The target was the RNA 2',3'-cyclic phosphodiesterase from Legionella, modelled with this sequence: MKPMRVFFALAMPKSTQRLLAEILASAQRYIPAAEAHWVPKENLHITLQFIPEVHINDLPQLIENVRSSLTNLSSFYLELKGMEFFPTPTHPRIISLAVGPSDCLTQLSAAIGQGIKASNYPVETRAFRGHLTLGRLRRVHQSFSLEQIKIPLIPRIWIDVIHLFESRSGKEHSNYIPLAHLELNKN

The starting design was a minibinder of 68 residues: MSERRRAERNLRIARFFYRLTEEALRYYLEHPDEPGRADKIAQLAEALGDRREELRRREEALREAERR

Backbone model:
Amino acid sequence: MKPMRVFFALAMPKSTQRLLAEILASAQRYIPAAEAHWVPKENLHITLQFIPEVHINDLPQLIENVRSSLTNLSSFYLELKGMEFFPTPTHPRIISLAVGPSDCLTQLSAAIGQGIKASNYPVETRAFRGHLTLGRLRRVHQSFSLEQIKIPLIPRIWIDVIHLFESRSGKEHSNYIPLAHLELNKN
Amino acid sequence: MSERRRAERNLRIARFFYRLTEEALRYYLEHPDEPGRADKIAQLAEALGDRREELRRREEALREAERR
Repeated sequence: MKPMRVFFALAMPKSTQRLLAEILASAQRYIPAAEAHWVPKENLHITLQFIPEVHINDLPQLIENVRSSLTNLSSFYLELKGMEFFPTPTHPRIISLAVGPSDCLTQLSAAIGQGIKASNYPVETRAFRGHLTLGRLRRVHQSFSLEQIKIPLIPRIWIDVIHLFESRSGKEHSNYIPLAHLELNKN
Repeated sequence: MSERRRAERNLRIARFFYRLTEEALRYYLEHPDEPGRADKIAQLAEALGDRREELRRREEALREAERR
């Protein structure tokens, strides 16, 4: 059987997507097209955990283990912050929005990771640092200032559900196929 | 290890994915503000048809294994 490429993520509601589209448009006016590949607004998300190859036969147990690990985690307000080069300004790979609260997001990623480990799949060993990818840099050097790109006020976002998506290659962009949703405690 | 046990496991997995896809479709039908809702409903409806066909195949495979 062909392995699946899957990720656990926070999706952006429609109202947030409209504001993110404004940020993408501003970035595209300032940054030459040769410098970056931009993510389409419908694909914008925050990845919490990624599994490059999961066997389809393991997916039922994976989902149940992750759901169990989330049992005691509460819903929270997500904050989208300023633009940054990620992972670092000196060795950037992507242009992203910083996200918070860091402790809520780290706790959430770690809980999902516990379910992944319980399913005998590896989890990234580097410390989790949440971000919302806007675009991927085409060039390894030459940087530009992000401070000139206007970012509208983005209201905080109530997060009460986590999605599991399959990532499939498309002609121009990845297609994200919903597999499951996992609810957080409301209070 | 037997052909019958493997067929039973495969059917159980196919039933799980059918239910999972049905639950995902219901989620998007009930949540109008979800991003890409119309496209995801269309994707999930197509996937649900694929899951039903997979179920049919796995039911037949179990019947074949039980005839032995």

The site combined a helical patch around the target's Ile56, Leu59, Pro60 and Ile63, a strand surface bearing Val161, His163 and Pro178 to His181, and an early segment running from Ala11 to Lys14. The binder's first helix laid Ile13, Phe16, Phe17 and Leu20 against the helical patch, with Leu20 also reaching the strands, where Tyr27 and Tyr28 lay. The following loop met the early segment, and Lys40 and Leu44 of the second helix rested on the target's Pro178. All structures and outcomes here were computed, so every effect on binding is a prediction.

The first round combined Y28F and D33E, and the predicted effect was negative. The binder's Phe28 lay against the target's Pro178 as the tyrosine had, and Glu33 preserved the main-chain hydrogen bond to the target's Lys14. These unchanged contacts did not explain the loss, which could have come from either the missing hydroxyl or the longer acid. The starting sequence remained the working design.

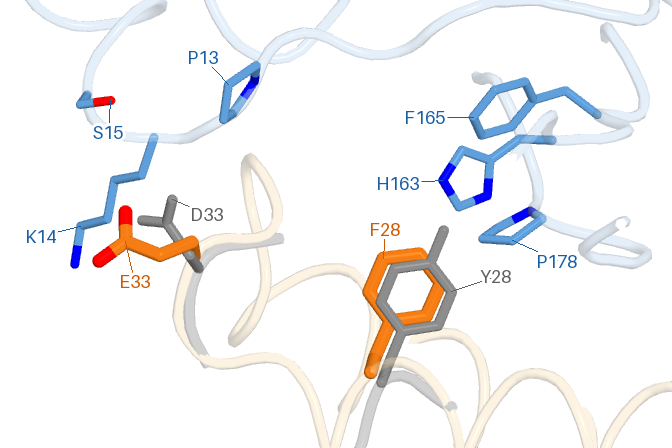
Y28F and D33E near the target's Lys14 and Pro178, with old side chains in gray, new ones in orange and target residues in blue. Only one of the repeated predictions is pictured each time, with dashes for its possible hydrogen bonds; the text goes by what most predictions agree on, which may be fewer bonds.

F17Q was predicted to be severely damaging. In the binder's first helix, Phe17 had covered the target's Ile56, Leu59 and Pro60, whereas the glutamine variant could not be placed on the target with confidence. An amide gives up favorable interactions with water when buried, and these hydrocarbon side chains probably offered nothing in return. Phenylalanine was retained.

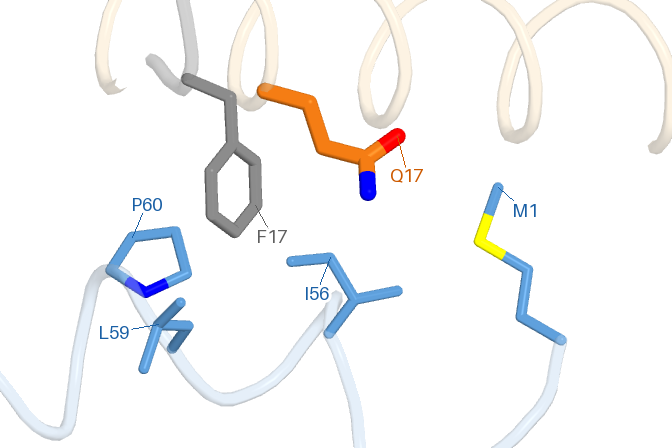
F17Q beside the target's Ile56, Leu59 and Pro60.

With E34Y and K40A together, the modelled interaction got much weaker. Glu34 in the binder's loop had formed a hydrogen bond with the target's His163, and Lys40 had leaned on Pro178. The variant yielded no reliable binding geometry and was set aside. A rigid ring may have fitted poorly at position 34, or alanine may have been too short at position 40, but the pair could not be separated.

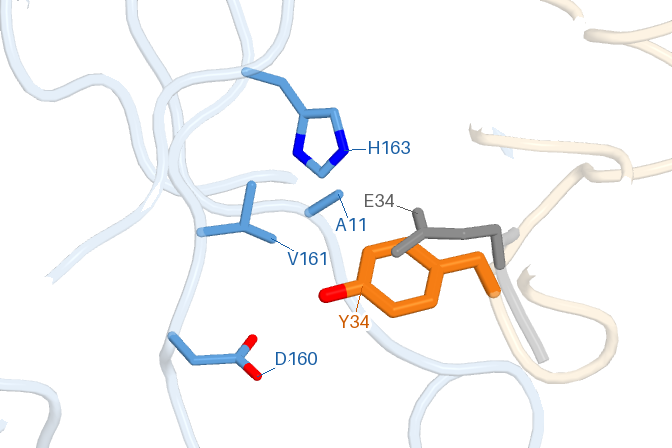
E34Y near the target's Ala11, Val161 and His163.

The next round paired R9L with L20S, a combination predicted to be damaging. Binder position 9 had no persistent contact with the target in either form. Leu20, however, had bridged the target's Ile63, Leu179 and Ala180, and serine exchanged that packing for a hydrogen bond to the main chain of Leu179. The likelier explanation was that the new bond did not repay the lost nonpolar burial, although a contribution from R9L was not excluded. Neither substitution was kept.

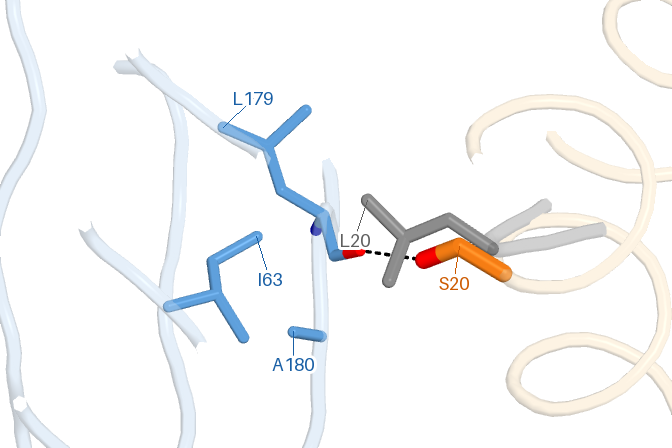
L20S with the target's Ile63, Leu179 and Ala180.

For Y27L with P32E, the predicted effect was strongly negative. The binder's Tyr27 had spread across the target's Val161, His163 and His181, while the main chain of Pro32 had bonded to Lys14. No dependable model of the new complex emerged. Leucine lacks a flat face to present to histidines, and removing proline can loosen a loop, so either change might have been responsible. The working design was unchanged.

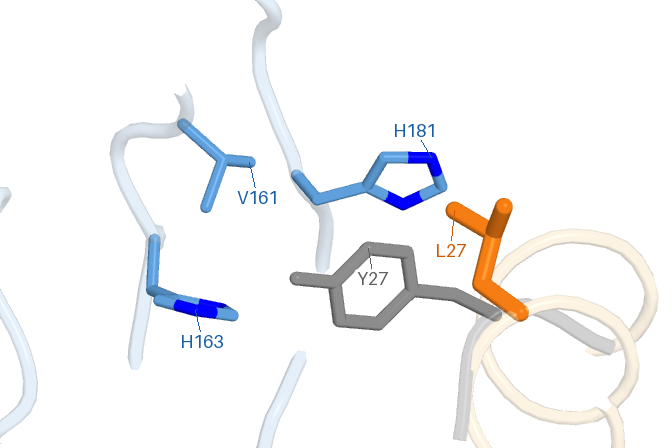
Y27L, laid onto the earlier design's pose, beside the target's Val161, His163 and His181.

R4L, Y28W and E34M were introduced together and were predicted to be highly advantageous. Binder position 4 stayed clear of the target. Trp28 kept the contact with the target's Pro178 and extended to Phe165, while Met34 packed against His163 in place of the glutamate's hydrogen bond. Elsewhere, the binder's Asp33 gained contact with the target's Pro13, Lys40 bonded to the main chain of Tyr176, and Gln43 bonded to Asn175. A larger ring and a flexible nonpolar chain plausibly covered the strands more fully, though no single substitution could be credited. All three entered the working design.

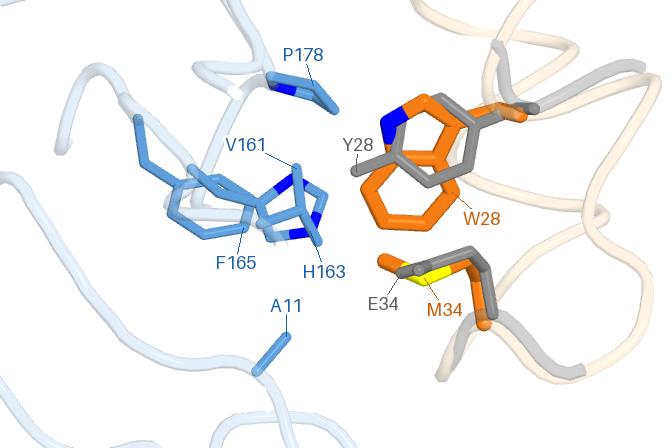
Y28W and E34M among the target's Val161, His163, Phe165 and Pro178.

E23R with Y27I made the modelled interaction far weaker. The binder's Glu23 had only grazed the target's His181, whereas Tyr27 had packed against it and against Val161 and His163. The variant's placement was uncertain, and it was discarded. As with leucine, an aliphatic residue at position 27 accompanied a large predicted loss, suggesting a need for an aromatic ring, but both rounds had included a second substitution.

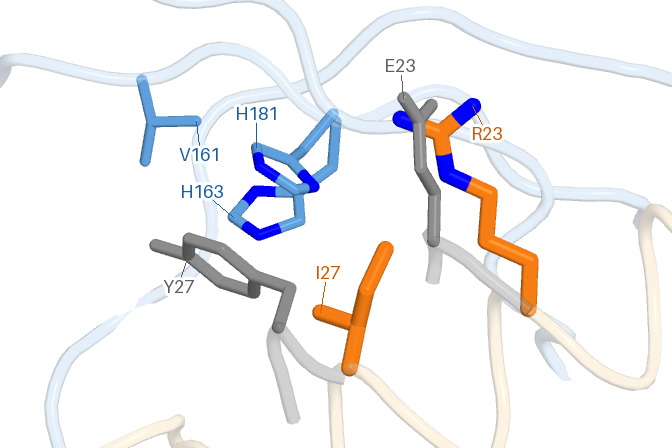
Y27I and E23R near the target's Val161, His163 and His181.

A24Q was predicted to be tolerated, with essentially no change. Ala24 in the binder's first helix had scarcely reached the target's Leu179. Glutamine packed on Leu179 and Ala180 and formed hydrogen bonds with His181, including its main chain, but the binder's Tyr27 lost contact with Val161. That loss, or the cost of stripping water from the amide, may have offset the gains, and alanine stayed.

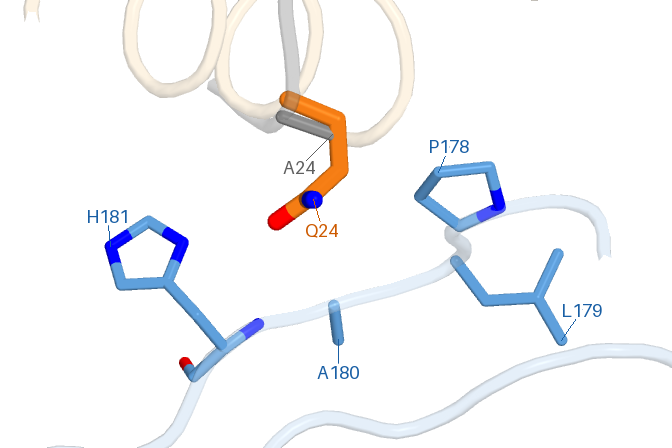
A24Q alongside the target's Pro178, Leu179, Ala180 and His181.

The predicted effect of P35G was positive. Pro35 in the binder's loop had rested on the target's Ala11 and Met12, whereas glycine made a backbone-to-backbone hydrogen bond with Met12. Proline has no amide hydrogen to donate and restricts the chain, so its removal may have let the loop settle more closely. The binder's Met34 gained contacts with the target's Ala11 and Pro13, and Trp28 with His163, while Asp33 gave up its packing on Pro13 and Lys14 and a hydrogen bond to the latter's main chain. Gly35 was carried forward.

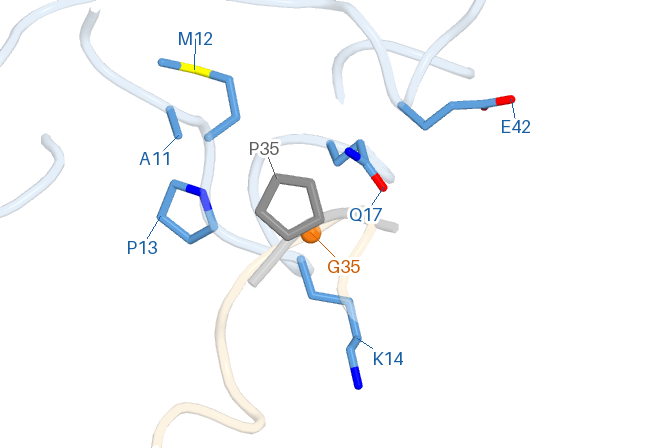
P35G next to the target's Ala11, Met12, Pro13 and Lys14.

When F17M and Y27W were combined, the modelled interaction got stronger. The binder's Met17 contacted the target's Ile56 and Leu59, as phenylalanine had, and Trp27 occupied the same surface of Val161, His163 and His181. The binder's Ile13 also gained contact with Ile56, while its Arg51 came near the like-charged Arg168 of the target. The broader indole or the more adaptable methionine may have improved the fit, but their shares were unknown. Set against the glutamine result, this suggested that position 17 needed to be nonpolar but not necessarily aromatic. Both substitutions joined the working design.

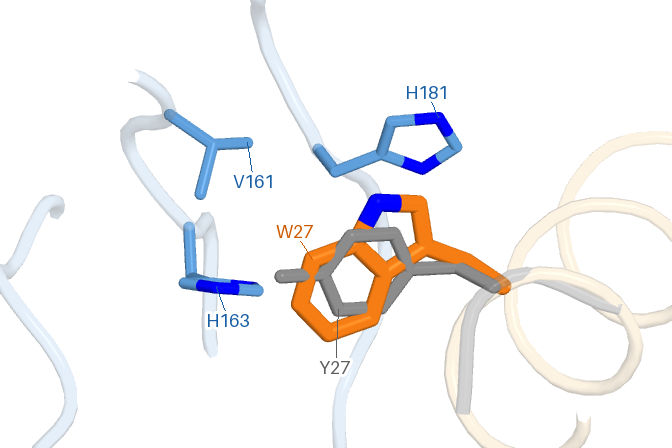
Y27W against the target's Val161, His163 and His181.

In this new background, A24Q had a neutral predicted effect. The binder's alanine had only brushed the target's Pro178 and Leu179, while glutamine packed against both, reached Ala180 and bonded to His181. No neighboring contact was lost this time, which made desolvation or the ordering of a flexible side chain the more consistent explanation for the absent gain. Ala24 was again retained.

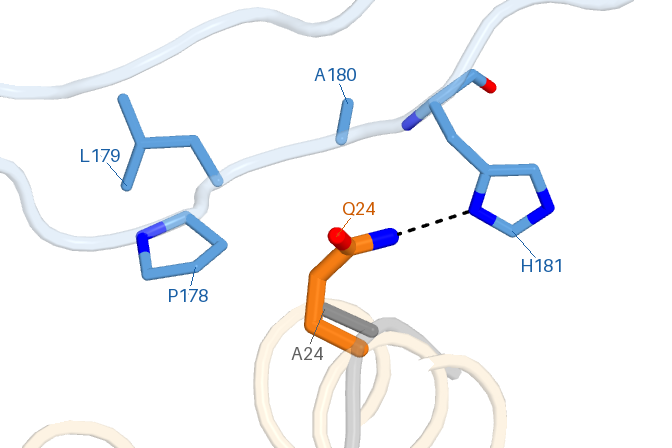
A24Q near the target's strand from Pro178 to His181.

G35R together with K40M was predicted to be damaging. The binder's Arg35 lost the main-chain bond to the target's Met12 and only skimmed Lys14. Met40 still lay on Pro178 but could not reproduce lysine's hydrogen bond to the Tyr176 backbone. The binder's Pro32 also lost its bond to Lys14, and Ile13 its contact with Ile56. New contacts from the binder's Arg37 to Glu42 and Asn175, and from Gln43 to Asn175, apparently did not compensate, nor did the separation of its Asp39 from the like-charged Glu42. The pair was dropped.

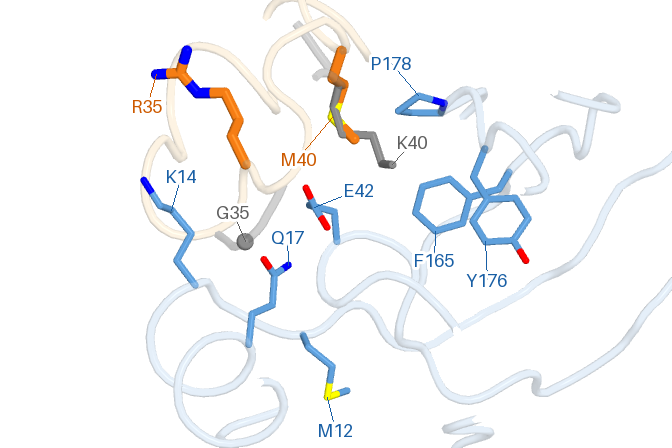
K40M and G35R with the target's Met12, Lys14, Tyr176 and Pro178.

R51Y left the modelled interaction about as strong as before. Arg51 in the binder's second helix had been close to the target's Arg168, and tyrosine removed that pairing of positive charges while making only marginal contact itself. Any repulsion was perhaps already screened by solvent, and the arginine stayed.

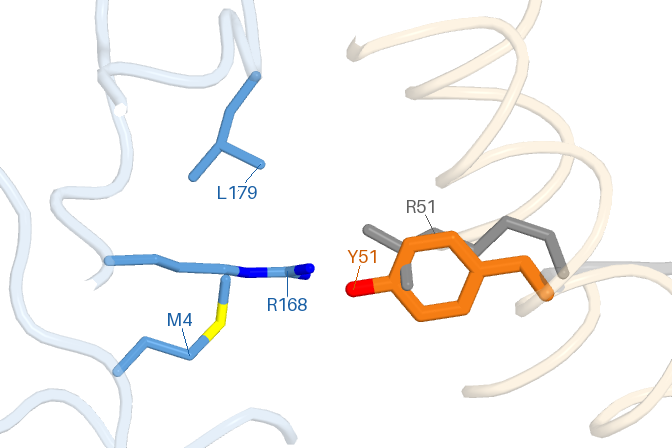
R51Y near the target's Arg168 and Leu179.

R9Q was predicted to be tolerated, without benefit. Both arginine and glutamine at binder position 9 just grazed the target's Asn57, so the charge at this edge of the interface seemed to matter little. The working design kept Arg9.

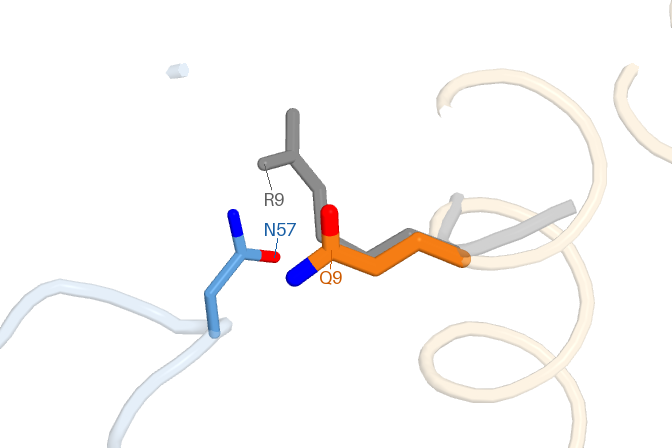
R9Q beside the target's Asn57.

For G35H with Q43H, the predicted effect was negative. The binder's His35 preserved the backbone bond to the target's Met12 and added packing on Lys14 and Gln17, while His43 kept glutamine's contact with Ile177 and reached Asn175. However, the binder's Lys40 lost its bond to the Tyr176 backbone. That bond had also disappeared in the round with G35R, which hinted at its value, although both rounds had also put a bulky residue in place of Gly35. Neither histidine was adopted.

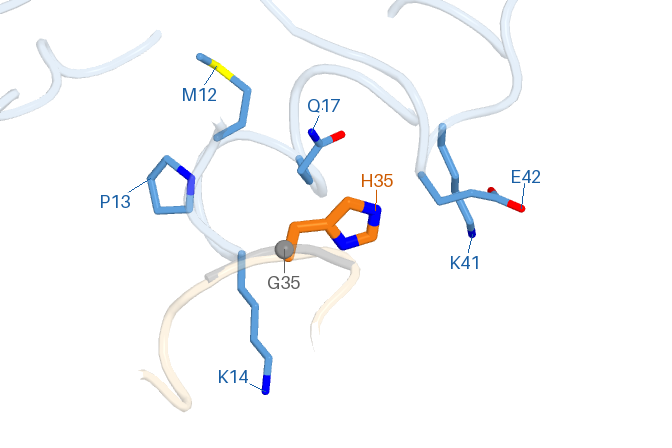
G35H among the target's Met12, Pro13, Lys14 and Gln17.

The best design overall carried R4L, F17M, Y27W, Y28W, E34M and P35G. It had a confidently modelled interface and was predicted to bind much more strongly than the starting design. Its sequence was: MSELRRAERNLRIARFMYRLTEEALRWWLEHPDMGGRADKIAQLAEALGDRREELRRREEALREAERR

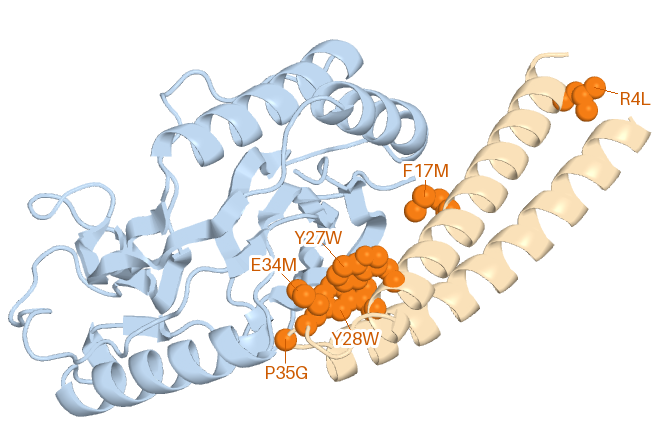
The final complex, with the target in pale blue, the binder in pale orange and side chains differing from the start as orange spheres.

Taken together, the predictions favored nonpolar binder residues over the target's helical patch, with methionine or phenylalanine at position 17 and leucine at position 20, alongside the untested Ile13 and Phe16. On the strands, they favored large aromatics, with Trp27 over the target's Val161, His163 and His181 and Trp28 over His163, Phe165 and Pro178. The preferred binder loop had a flexible Met34 and a small Gly35, with main-chain bonds to the target's Met12 and Lys14, and the second helix retained Lys40 to reach the Tyr176 backbone. The predictions argued against polar residues at binder positions 17 and 20, aliphatic ones at 27 and bulky ones at 35, though only the result at 17 came from a lone substitution. Extra hydrogen bonds at position 24 and removal of charge at positions 9 and 51 brought no predicted gain.